# Side chains at the interface between a minibinder and a cupin domain protein

The target was an (S)-ureidoglycine aminohydrolase cupin domain-containing protein from the Terrabacteria group.

Target sequence: MASMIRRNFDNPEETRPVSAGMGQVELVNLDSGPVGRATFLPGWKWSDHVKPIAKTDSCMVQHVGYTVSGRIKVVMDDGEEAEFGPGDFGIIPPGHDAWVLGDEPYVFIDWQGMADYAKPKE

Starting binder sequence: NLLNRRSKYGSKKENRDFKRLLAQYMEIMKKLEVKDLENAYKGWEYGLKVLQRLLAKMKPGSKKANRFQFYIFMFKTSMEALEQEIKKKKQ

Co-folded model of the target and the binder:
């Protein structure tokens, strides 16, 4: 029987500044892998604020997660578009740009390990 | 020193957390080329304009307006940090 694990994003094990004070990811570790809470402020856009650091044409990170609050626009490299808002659960594949919509911070829980967990080892 | 600035619109913790995040961000940005810093500055400037337009629609002194005043403080401080680094690299 596995032991219970409890973590709270108010006491993250790591905080990564994505765009100084306008964007961050707070990380906790579970046995299943890391889980992040991303917070992006109104005015945040990946191609404006992260691209100069990442130095890729678009975001190449897959996101699997749940939108807690706020709204975000996502545009895939092939032109597919979607908005994610409160209650939405989804996957955002590699190759996208994104920006916060409206006047609420965008808060998203990201289980990046879910994609990796689903992959067979051998 | 920009890292010593505080805003009355943020708590002690929020001001401290911003300063730490800005310092970490600038350690990354200092390693980039001038054109990368200039592109980042333009992005921050556009974001600041978005925040200012949103704030203009809010009741002055409201909780949401005060929250946006803190966001604007963070954007302006970050833009100044980038501007100072750009000037340094052009010497």
């Amino acid at each position: 029987m596995a032991s219970m694990i409890r973590r709270n994003f108010d006491n993250p094990e790591e905080t990564r500044p994505v765009s100084a004070g306008m964007g961050q990811v707070e990380l906790v570790n579970l046995d299943s892998g890391p889980v992040g809470r991303a917070t992006f402020l109104p005015g945040w856009k990946w191609s404006d604020h992260v691209k100069p650091i990442a130095k890729t044409d678009s975001c190449m990170v897959q996101h699997v997660g749940y939108t807690v609050s706020g709204r975000i626009k996502v545009v895939m490299d092939d032109g597919e578009e979607a908005e994610f808002g409160p209650g939405d659960f989804g996957i955002i594949p590699p190759g996208h740009d994104a920006w916060v919509l409206g006047d609420e911070p965008y808060v998203f829980i990201d289980w990046q390990g879910m994609a990796d967990y689903a992959k067979p080892k051998e | 020193n920009l890292l010593n600035r505080r805003s009355k619109y943020g708590s002690k913790k929020e001001n401290r957390d911003f300063k730490r995040l800005l310092a970490q961000y600038m350690e990354i940005m200092k390693k980039l080329e001038v054109k990368d810093l200039e592109n980042a500055y333009k992005g921050w400037e556009y974001g600041l304009k978005v925040l200012q337009r949103l704030l203009a629609k809010m009741k002055p002194g409201s909780k949401k307006a005060n929250r946006f005043q803190f966001y604007i403080f963070m954007f302006k401080t970050s833009m100044e940090a980038l501007e100072q680094e750009i000037k340094k690299k052009k010497q």

All structures and outcomes described here were computed, and none was confirmed by experiment.

## Helix 2 against the target's helix

The first variant carried p.Ala40Leu in binder helix 2, where the alanine only grazed target Asp48 and Pro52. Predicted binding was much stronger, and this became the best design so far. The leucine lay against target His49, Pro52 and Ile53, while binder Leu32 replaced Met29 on that isoleucine. The longer side chain probably covered nonpolar surface that a methyl group could not reach.

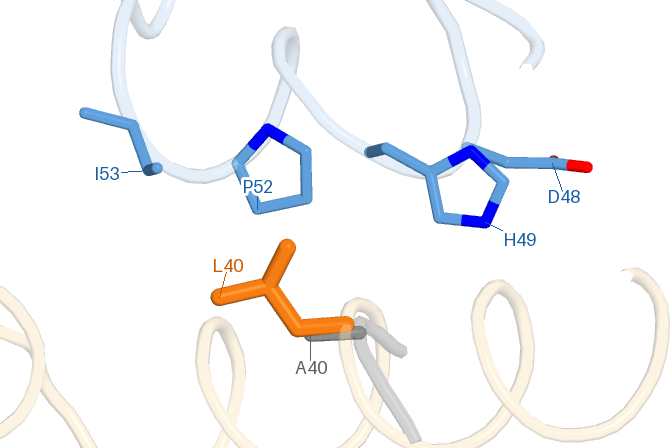
The p.Ala40Leu site, with the old side chain in gray, the new one in orange, and target Asp48, His49, Pro52 and Ile53 in blue. Here and below, any dashes link polar atoms that lie close in one sampled model; the text counts only contacts that most of the models share.

## The target's loops and the edge of its helix

In binder helix 3, p.Tyr71Ile replaced a tyrosine that rested on target Leu41. The variant was predicted to bind far more weakly. It could not be placed reliably on the target, so I can only infer that a shorter, branched side chain was a poor substitute for the ring.

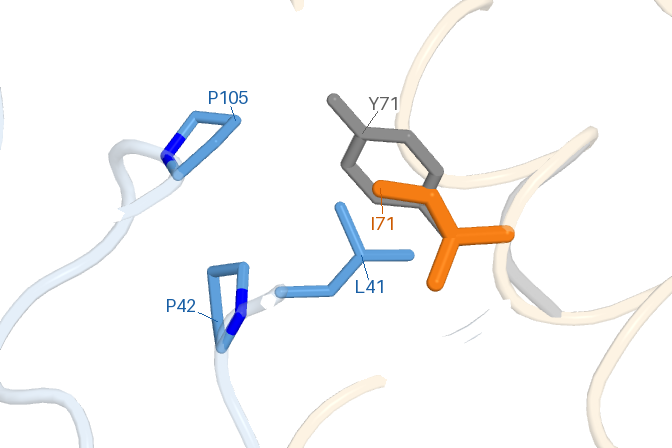
The p.Tyr71Ile variant laid onto the earlier pose, near target Leu41, Pro42 and Pro105.

Binder Asp36 leaned on target Pro52 and formed a salt bridge with target Lys55. Removing its charge with p.Asp36Asn was predicted to diminish binding sharply. The asparagine held no steady contact, the binder shifted, and its Leu21 left target Ala20. Since the two side chains are similar in size, the lost link to the lysine was the likely cause.

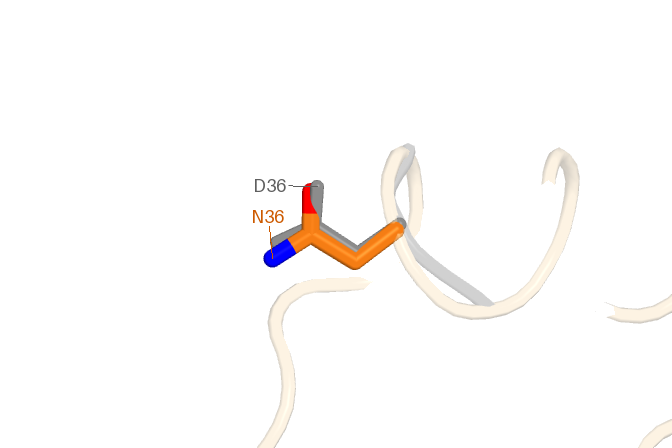
The p.Asp36Asn site, with the old binder laid onto the new pose.

With p.Phe68Lys, a lysine replaced the helix 3 ring that covered target Pro42 and Asp103. The predicted effect was strongly negative, and no dependable binding geometry emerged. A lysine might have paired with the aspartate, but packing a ring against the proline apparently mattered more.

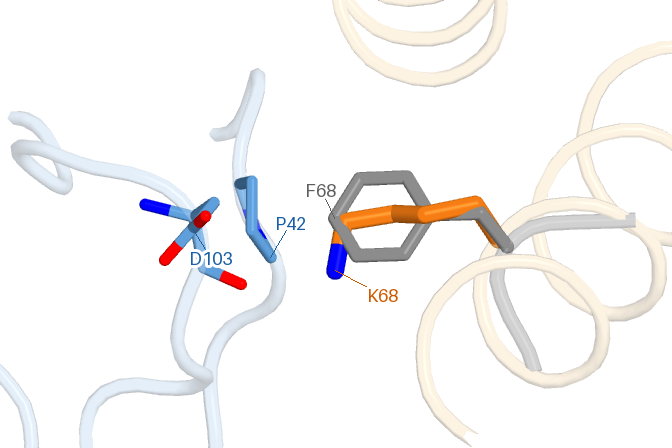
The p.Phe68Lys variant superimposed on the earlier pose, beside target Pro42 and Asp103.

The combination p.Leu22Phe/p.Asp36Ser/p.Phe75Arg changed a leucine skimming target Ala20, the aspartate paired with target Lys55, and a phenylalanine lying on target Met22. Predicted binding was weaker. Binder Phe22 stayed marginal, Arg75 still met the methionine, and Ser36 only brushed target Pro52. Elsewhere, binder Ser78 gained a hydrogen bond to the backbone of target Ala20. The missing salt bridge was a plausible cause, although no mutation was tested alone.

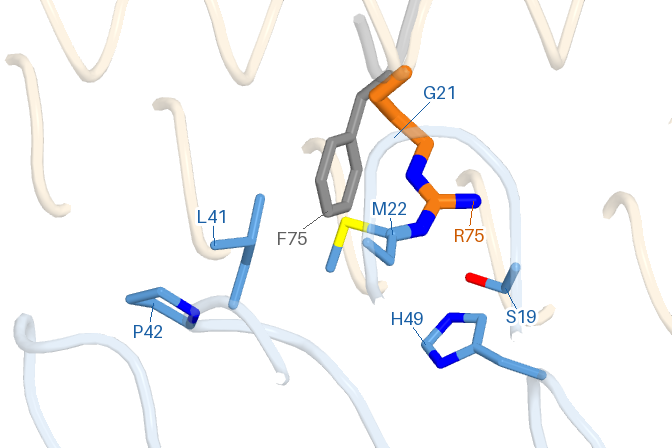
The p.Phe75Arg site among target Ser19, Gly21, Met22, Leu41, Pro42 and His49.

In helix 2, p.Leu51Trp enlarged a side chain that sat on target Pro42. This variant was predicted to bind much more weakly and had no well-defined position on the target. The indole may have been too bulky for the space beside the proline.

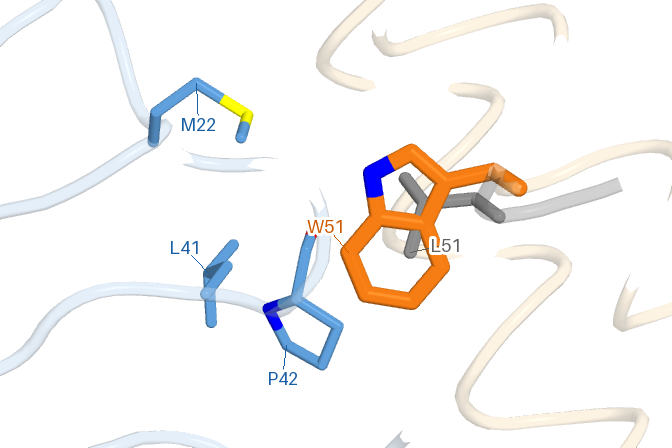
The p.Leu51Trp site with target Met22, Leu41 and Pro42.

The mutation p.Asp36Val put a nonpolar residue where the aspartate had met target Pro52 and Lys55. Predicted binding was far weaker. Valine kept the proline contact but offered the lysine nothing, and binder Leu32 came off target Ile53. Packing alone seemed insufficient at this position.

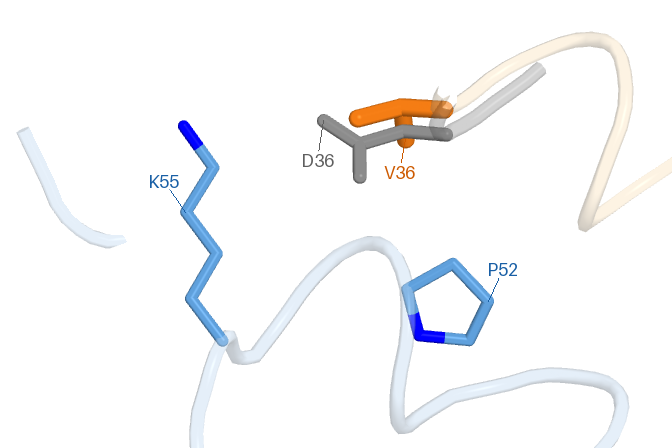
The p.Asp36Val site beside target Pro52 and Lys55.

Next came p.Leu40Val/p.Lys64His/p.Met74Ser. The leucine had covered target His49, Pro52 and Ile53, the lysine had formed salt bridges with target Asp103 and Glu104, and the methionine had lain over target Gly21. Together the mutations were predicted to diminish binding greatly. The complex was too uncertain to interpret, and shorter side chains could have cost packing, charge pairing or both.

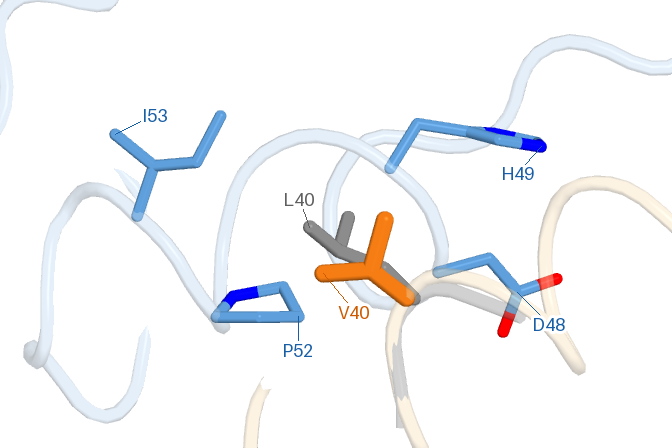
The p.Leu40Val site facing target Asp48, His49, Pro52 and Ile53.

The variant p.Leu40Trp/p.Gly43Gln/p.Leu54Phe altered that same leucine, a glycine whose backbone hydrogen-bonded to target His49, and a leucine touching target Asp103. Its predicted effect was strongly negative, with no trustworthy placement of the binder. Every substitution added bulk to helix 2, so crowding was plausible, but I could not assign it to one position.

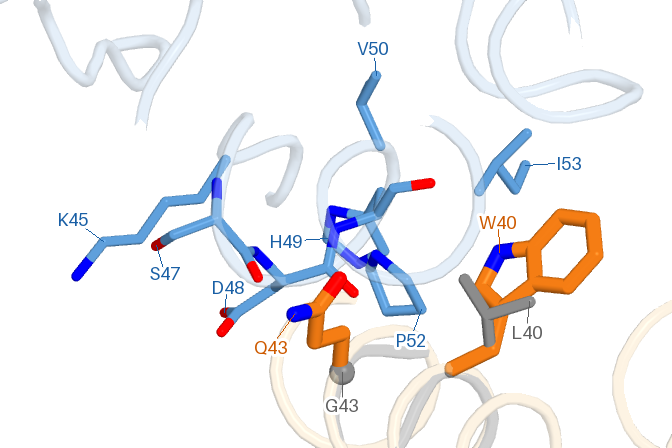
The p.Leu40Trp/p.Gly43Gln sites laid onto the earlier pose, near target Asp48, His49, Pro52 and Ile53.

## Around target Ser19, Met22 and Asp48

In helix 3, p.Phe75Asn exchanged the ring on target Met22 for a small amide. The variant was predicted to bind more tightly and became the best design so far. Asparagine still touched the methionine, binder Leu51 now reached it too, and binder Ser78 hydrogen-bonded to the backbone of target Ala20. Binder Leu21 lost that alanine, and binder Gly43 lost its bond to target His49. A smaller residue may have let its neighbours settle closer, though the serine's bond had also appeared in the less favorable Arg75 combination.

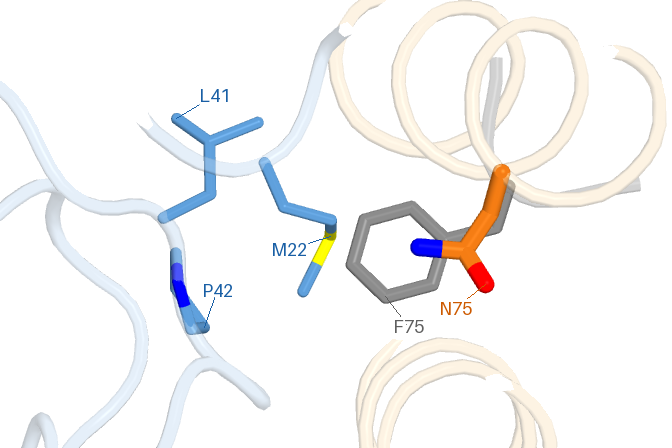
The p.Phe75Asn site with target Met22, Leu41 and Pro42.

The mutations p.Trp44Asp/p.Tyr46Arg/p.Met74Gln replaced a tryptophan spread across target Ser19, Ala20, Met22 and His49, a tyrosine just reaching target Asp48, and the methionine on target Gly21. They were predicted to boost binding, and all three were carried forward. Binder Asp44 hydrogen-bonded to target Ser19, binder Arg46 formed a salt bridge with target Asp48, and the glutamine made only glancing contact. Binder Gly43 regained its backbone bond, while binder Ser78 lost its hydrogen bond. The new polar pairs may have outweighed the lost packing, but their individual contributions remained unknown.

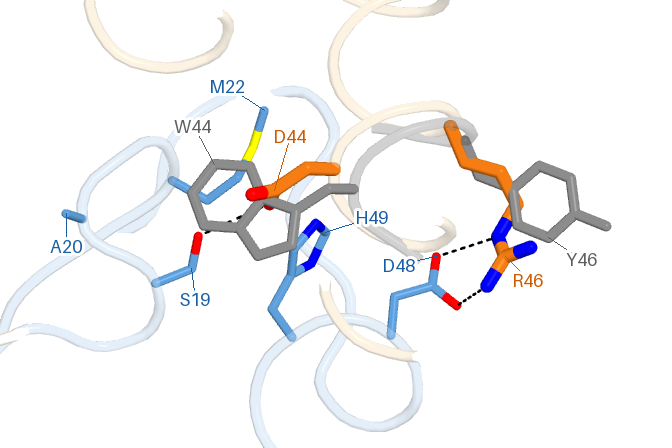
The p.Trp44Asp/p.Tyr46Arg sites with target Ser19, Ala20, Met22, Asp48 and His49.

In helix 1, p.Phe18Leu trimmed a side chain that now rested on target Ala20. Predicted binding was essentially unchanged, and the phenylalanine stayed. Leucine scarcely reached the alanine, but binder Gln74 and Ser78 gained hydrogen bonds to the target backbone at Ala20 and Gly21, respectively, perhaps compensating.

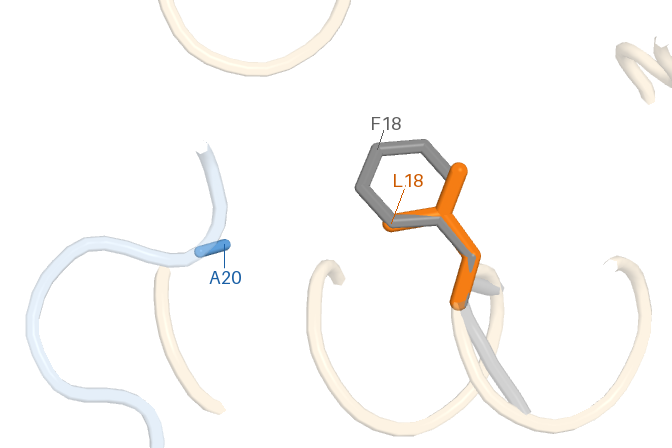
The p.Phe18Leu site next to target Ala20.

## Along helix 2, between target Pro42 and Lys55

Binder Leu51 lay against target Met22 and Pro42 when p.Leu51Phe was tried. The predicted effect was neutral, so leucine was retained. The ring kept both contacts and added target Leu41, while binder Asn75 lost the methionine. There seemed to be room for phenylalanine, unlike tryptophan in the earlier background, but no net benefit.

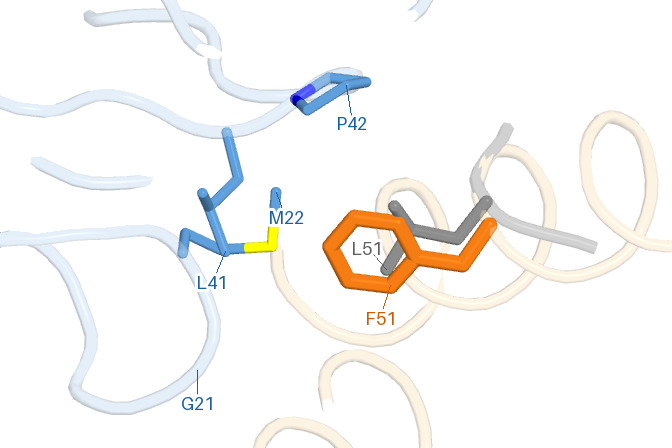
The p.Leu51Phe site among target Gly21, Met22, Leu41 and Pro42.

The mutation p.Asp36Thr again replaced the aspartate that engaged target Pro52 and Lys55. Predicted binding held about level, and the mutation was not kept. Threonine touched the proline and hydrogen-bonded to the lysine, a link that asparagine, serine and valine had all lacked. A polar bond may therefore have sufficed without the charge, although the rest of the binder had also changed since those variants.

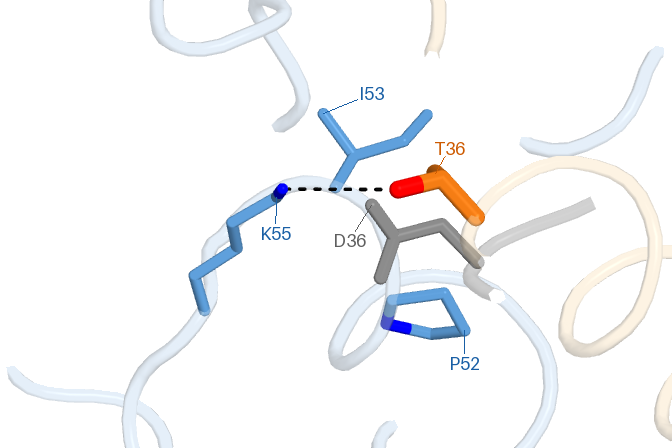
The p.Asp36Thr site with target Pro52, Ile53 and Lys55.

The variant p.Leu51Gln/p.Gln74Met/p.Asn75Val changed the leucine on target Met22 and Pro42, the glutamine skirting target Ala20 and Gly21, and the asparagine on target Met22. It was predicted to bind about as tightly as the best design so far, which stayed in place. Binder Gln51 hydrogen-bonded to the backbone of target Pro42, binder Met74 remained peripheral, and the valine kept contact with target Met22. The hydrogen bond may have offset the leucine's lost packing.

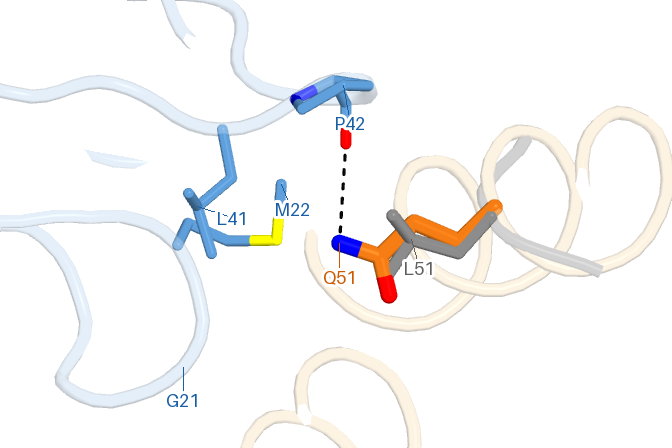
The p.Leu51Gln site near target Gly21, Met22, Leu41 and Pro42.

With p.Gly43Glu, a side chain was added where the binder backbone hydrogen-bonded to target His49. Predicted binding was much weaker. That bond survived, but the glutamate pressed against target Asp48, and binder Asn39, Leu51 and Lys64 each lost packing. Repulsion between the acids probably contributed, as might bulk at so close an approach, which would also fit the earlier combination containing glutamine here.

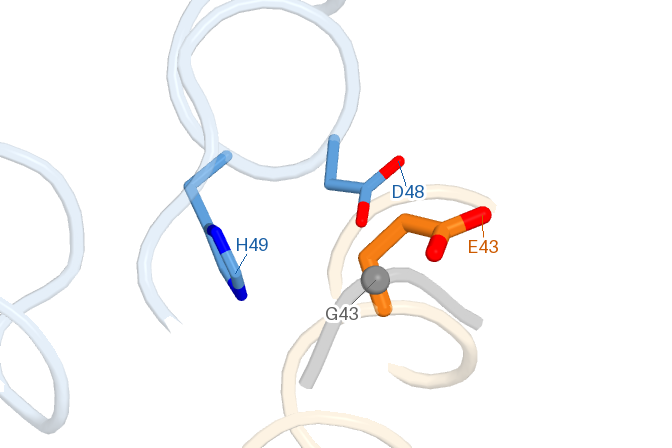
The p.Gly43Glu site beside target Asp48 and His49.

The combination p.Asn39Ser/p.Gly47Ala/p.Val50Leu altered an asparagine on target Pro52, a glycine in faint contact with target Met22, Pro42 and Gly43, and a valine on that target glycine. It made little difference to predicted binding and was not adopted. The serine kept the proline contact, the alanine settled on target Met22 and Gly43, and the leucine sat more loosely than the valine had. Small gains and losses may have cancelled.

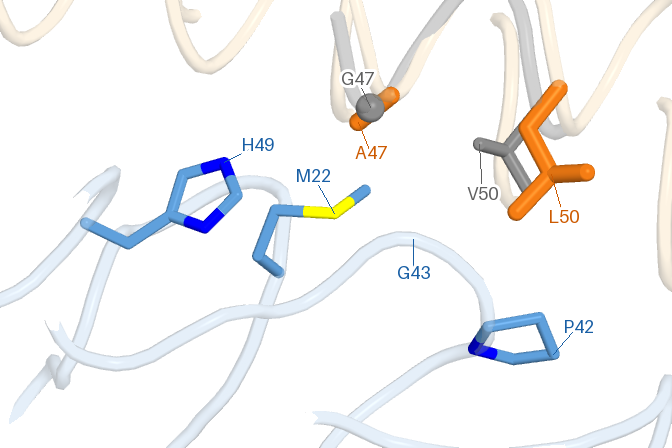
The p.Gly47Ala/p.Val50Leu sites with target Met22, Pro42, Gly43 and His49.

The mutation p.Leu54Tyr replaced a leucine lying on target Pro42 and Asp103. Predicted binding was about the same, and the leucine remained. Tyrosine preserved those contacts, reached target Gly102 and hydrogen-bonded to its backbone. The contacts did not explain why this brought no gain.

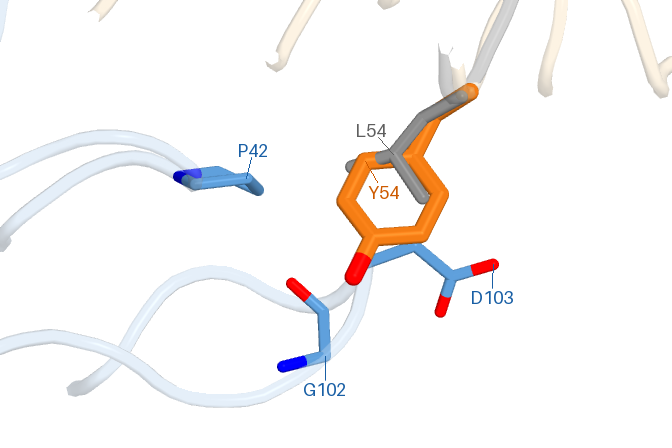
The p.Leu54Tyr site against target Pro42, Gly102 and Asp103.

## The whole interface

The best design overall carried p.Ala40Leu/p.Trp44Asp/p.Tyr46Arg/p.Met74Gln/p.Phe75Asn. It was predicted to bind far more tightly than the starting binder, with a confidently modelled interface.

Final binder sequence: NLLNRRSKYGSKKENRDFKRLLAQYMEIMKKLEVKDLENLYKGDERGLKVLQRLLAKMKPGSKKANRFQFYIFQNKTSMEALEQEIKKKKQ

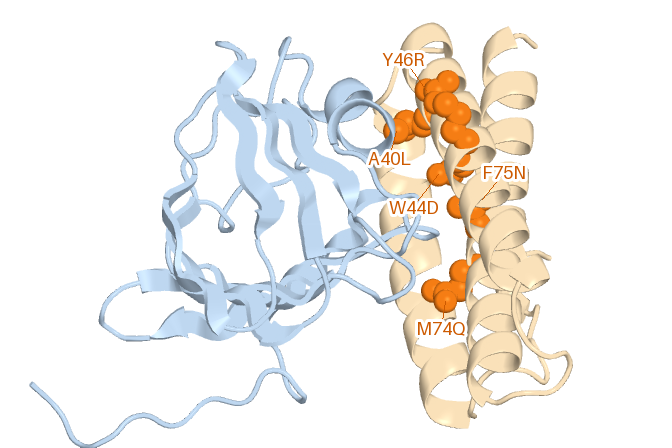
The final complex, with the target in pale blue, the binder in pale orange, and side chains that differ from the start as orange spheres.

The predictions favored a binder that fitted nonpolar side chains around two target prolines. Binder Leu40 covered target His49, Pro52 and Ile53, while the rings of binder Phe68 and Tyr71 covered target Pro42 and Leu41. Around this packing they favored a partner for target Lys55 at binder position 36, either aspartate or, in the final background, threonine. Binder Asp44 and Arg46, facing target Ser19 and Asp48, were favored as a group with Gln74, and asparagine was preferred to phenylalanine at binder position 75. Binder Lys64 paired with target Asp103 and Glu104 but was never changed alone.

Binder positions 18, 51 and 54 accepted moderate changes, though extra contacts did not ensure stronger predicted binding. The predictions argued against leaving target Lys55 unpaired, replacing the rings at binder positions 68 and 71, putting tryptophan at binder position 51, or exchanging binder Gly43 for a large side chain, especially an acid beside target Asp48.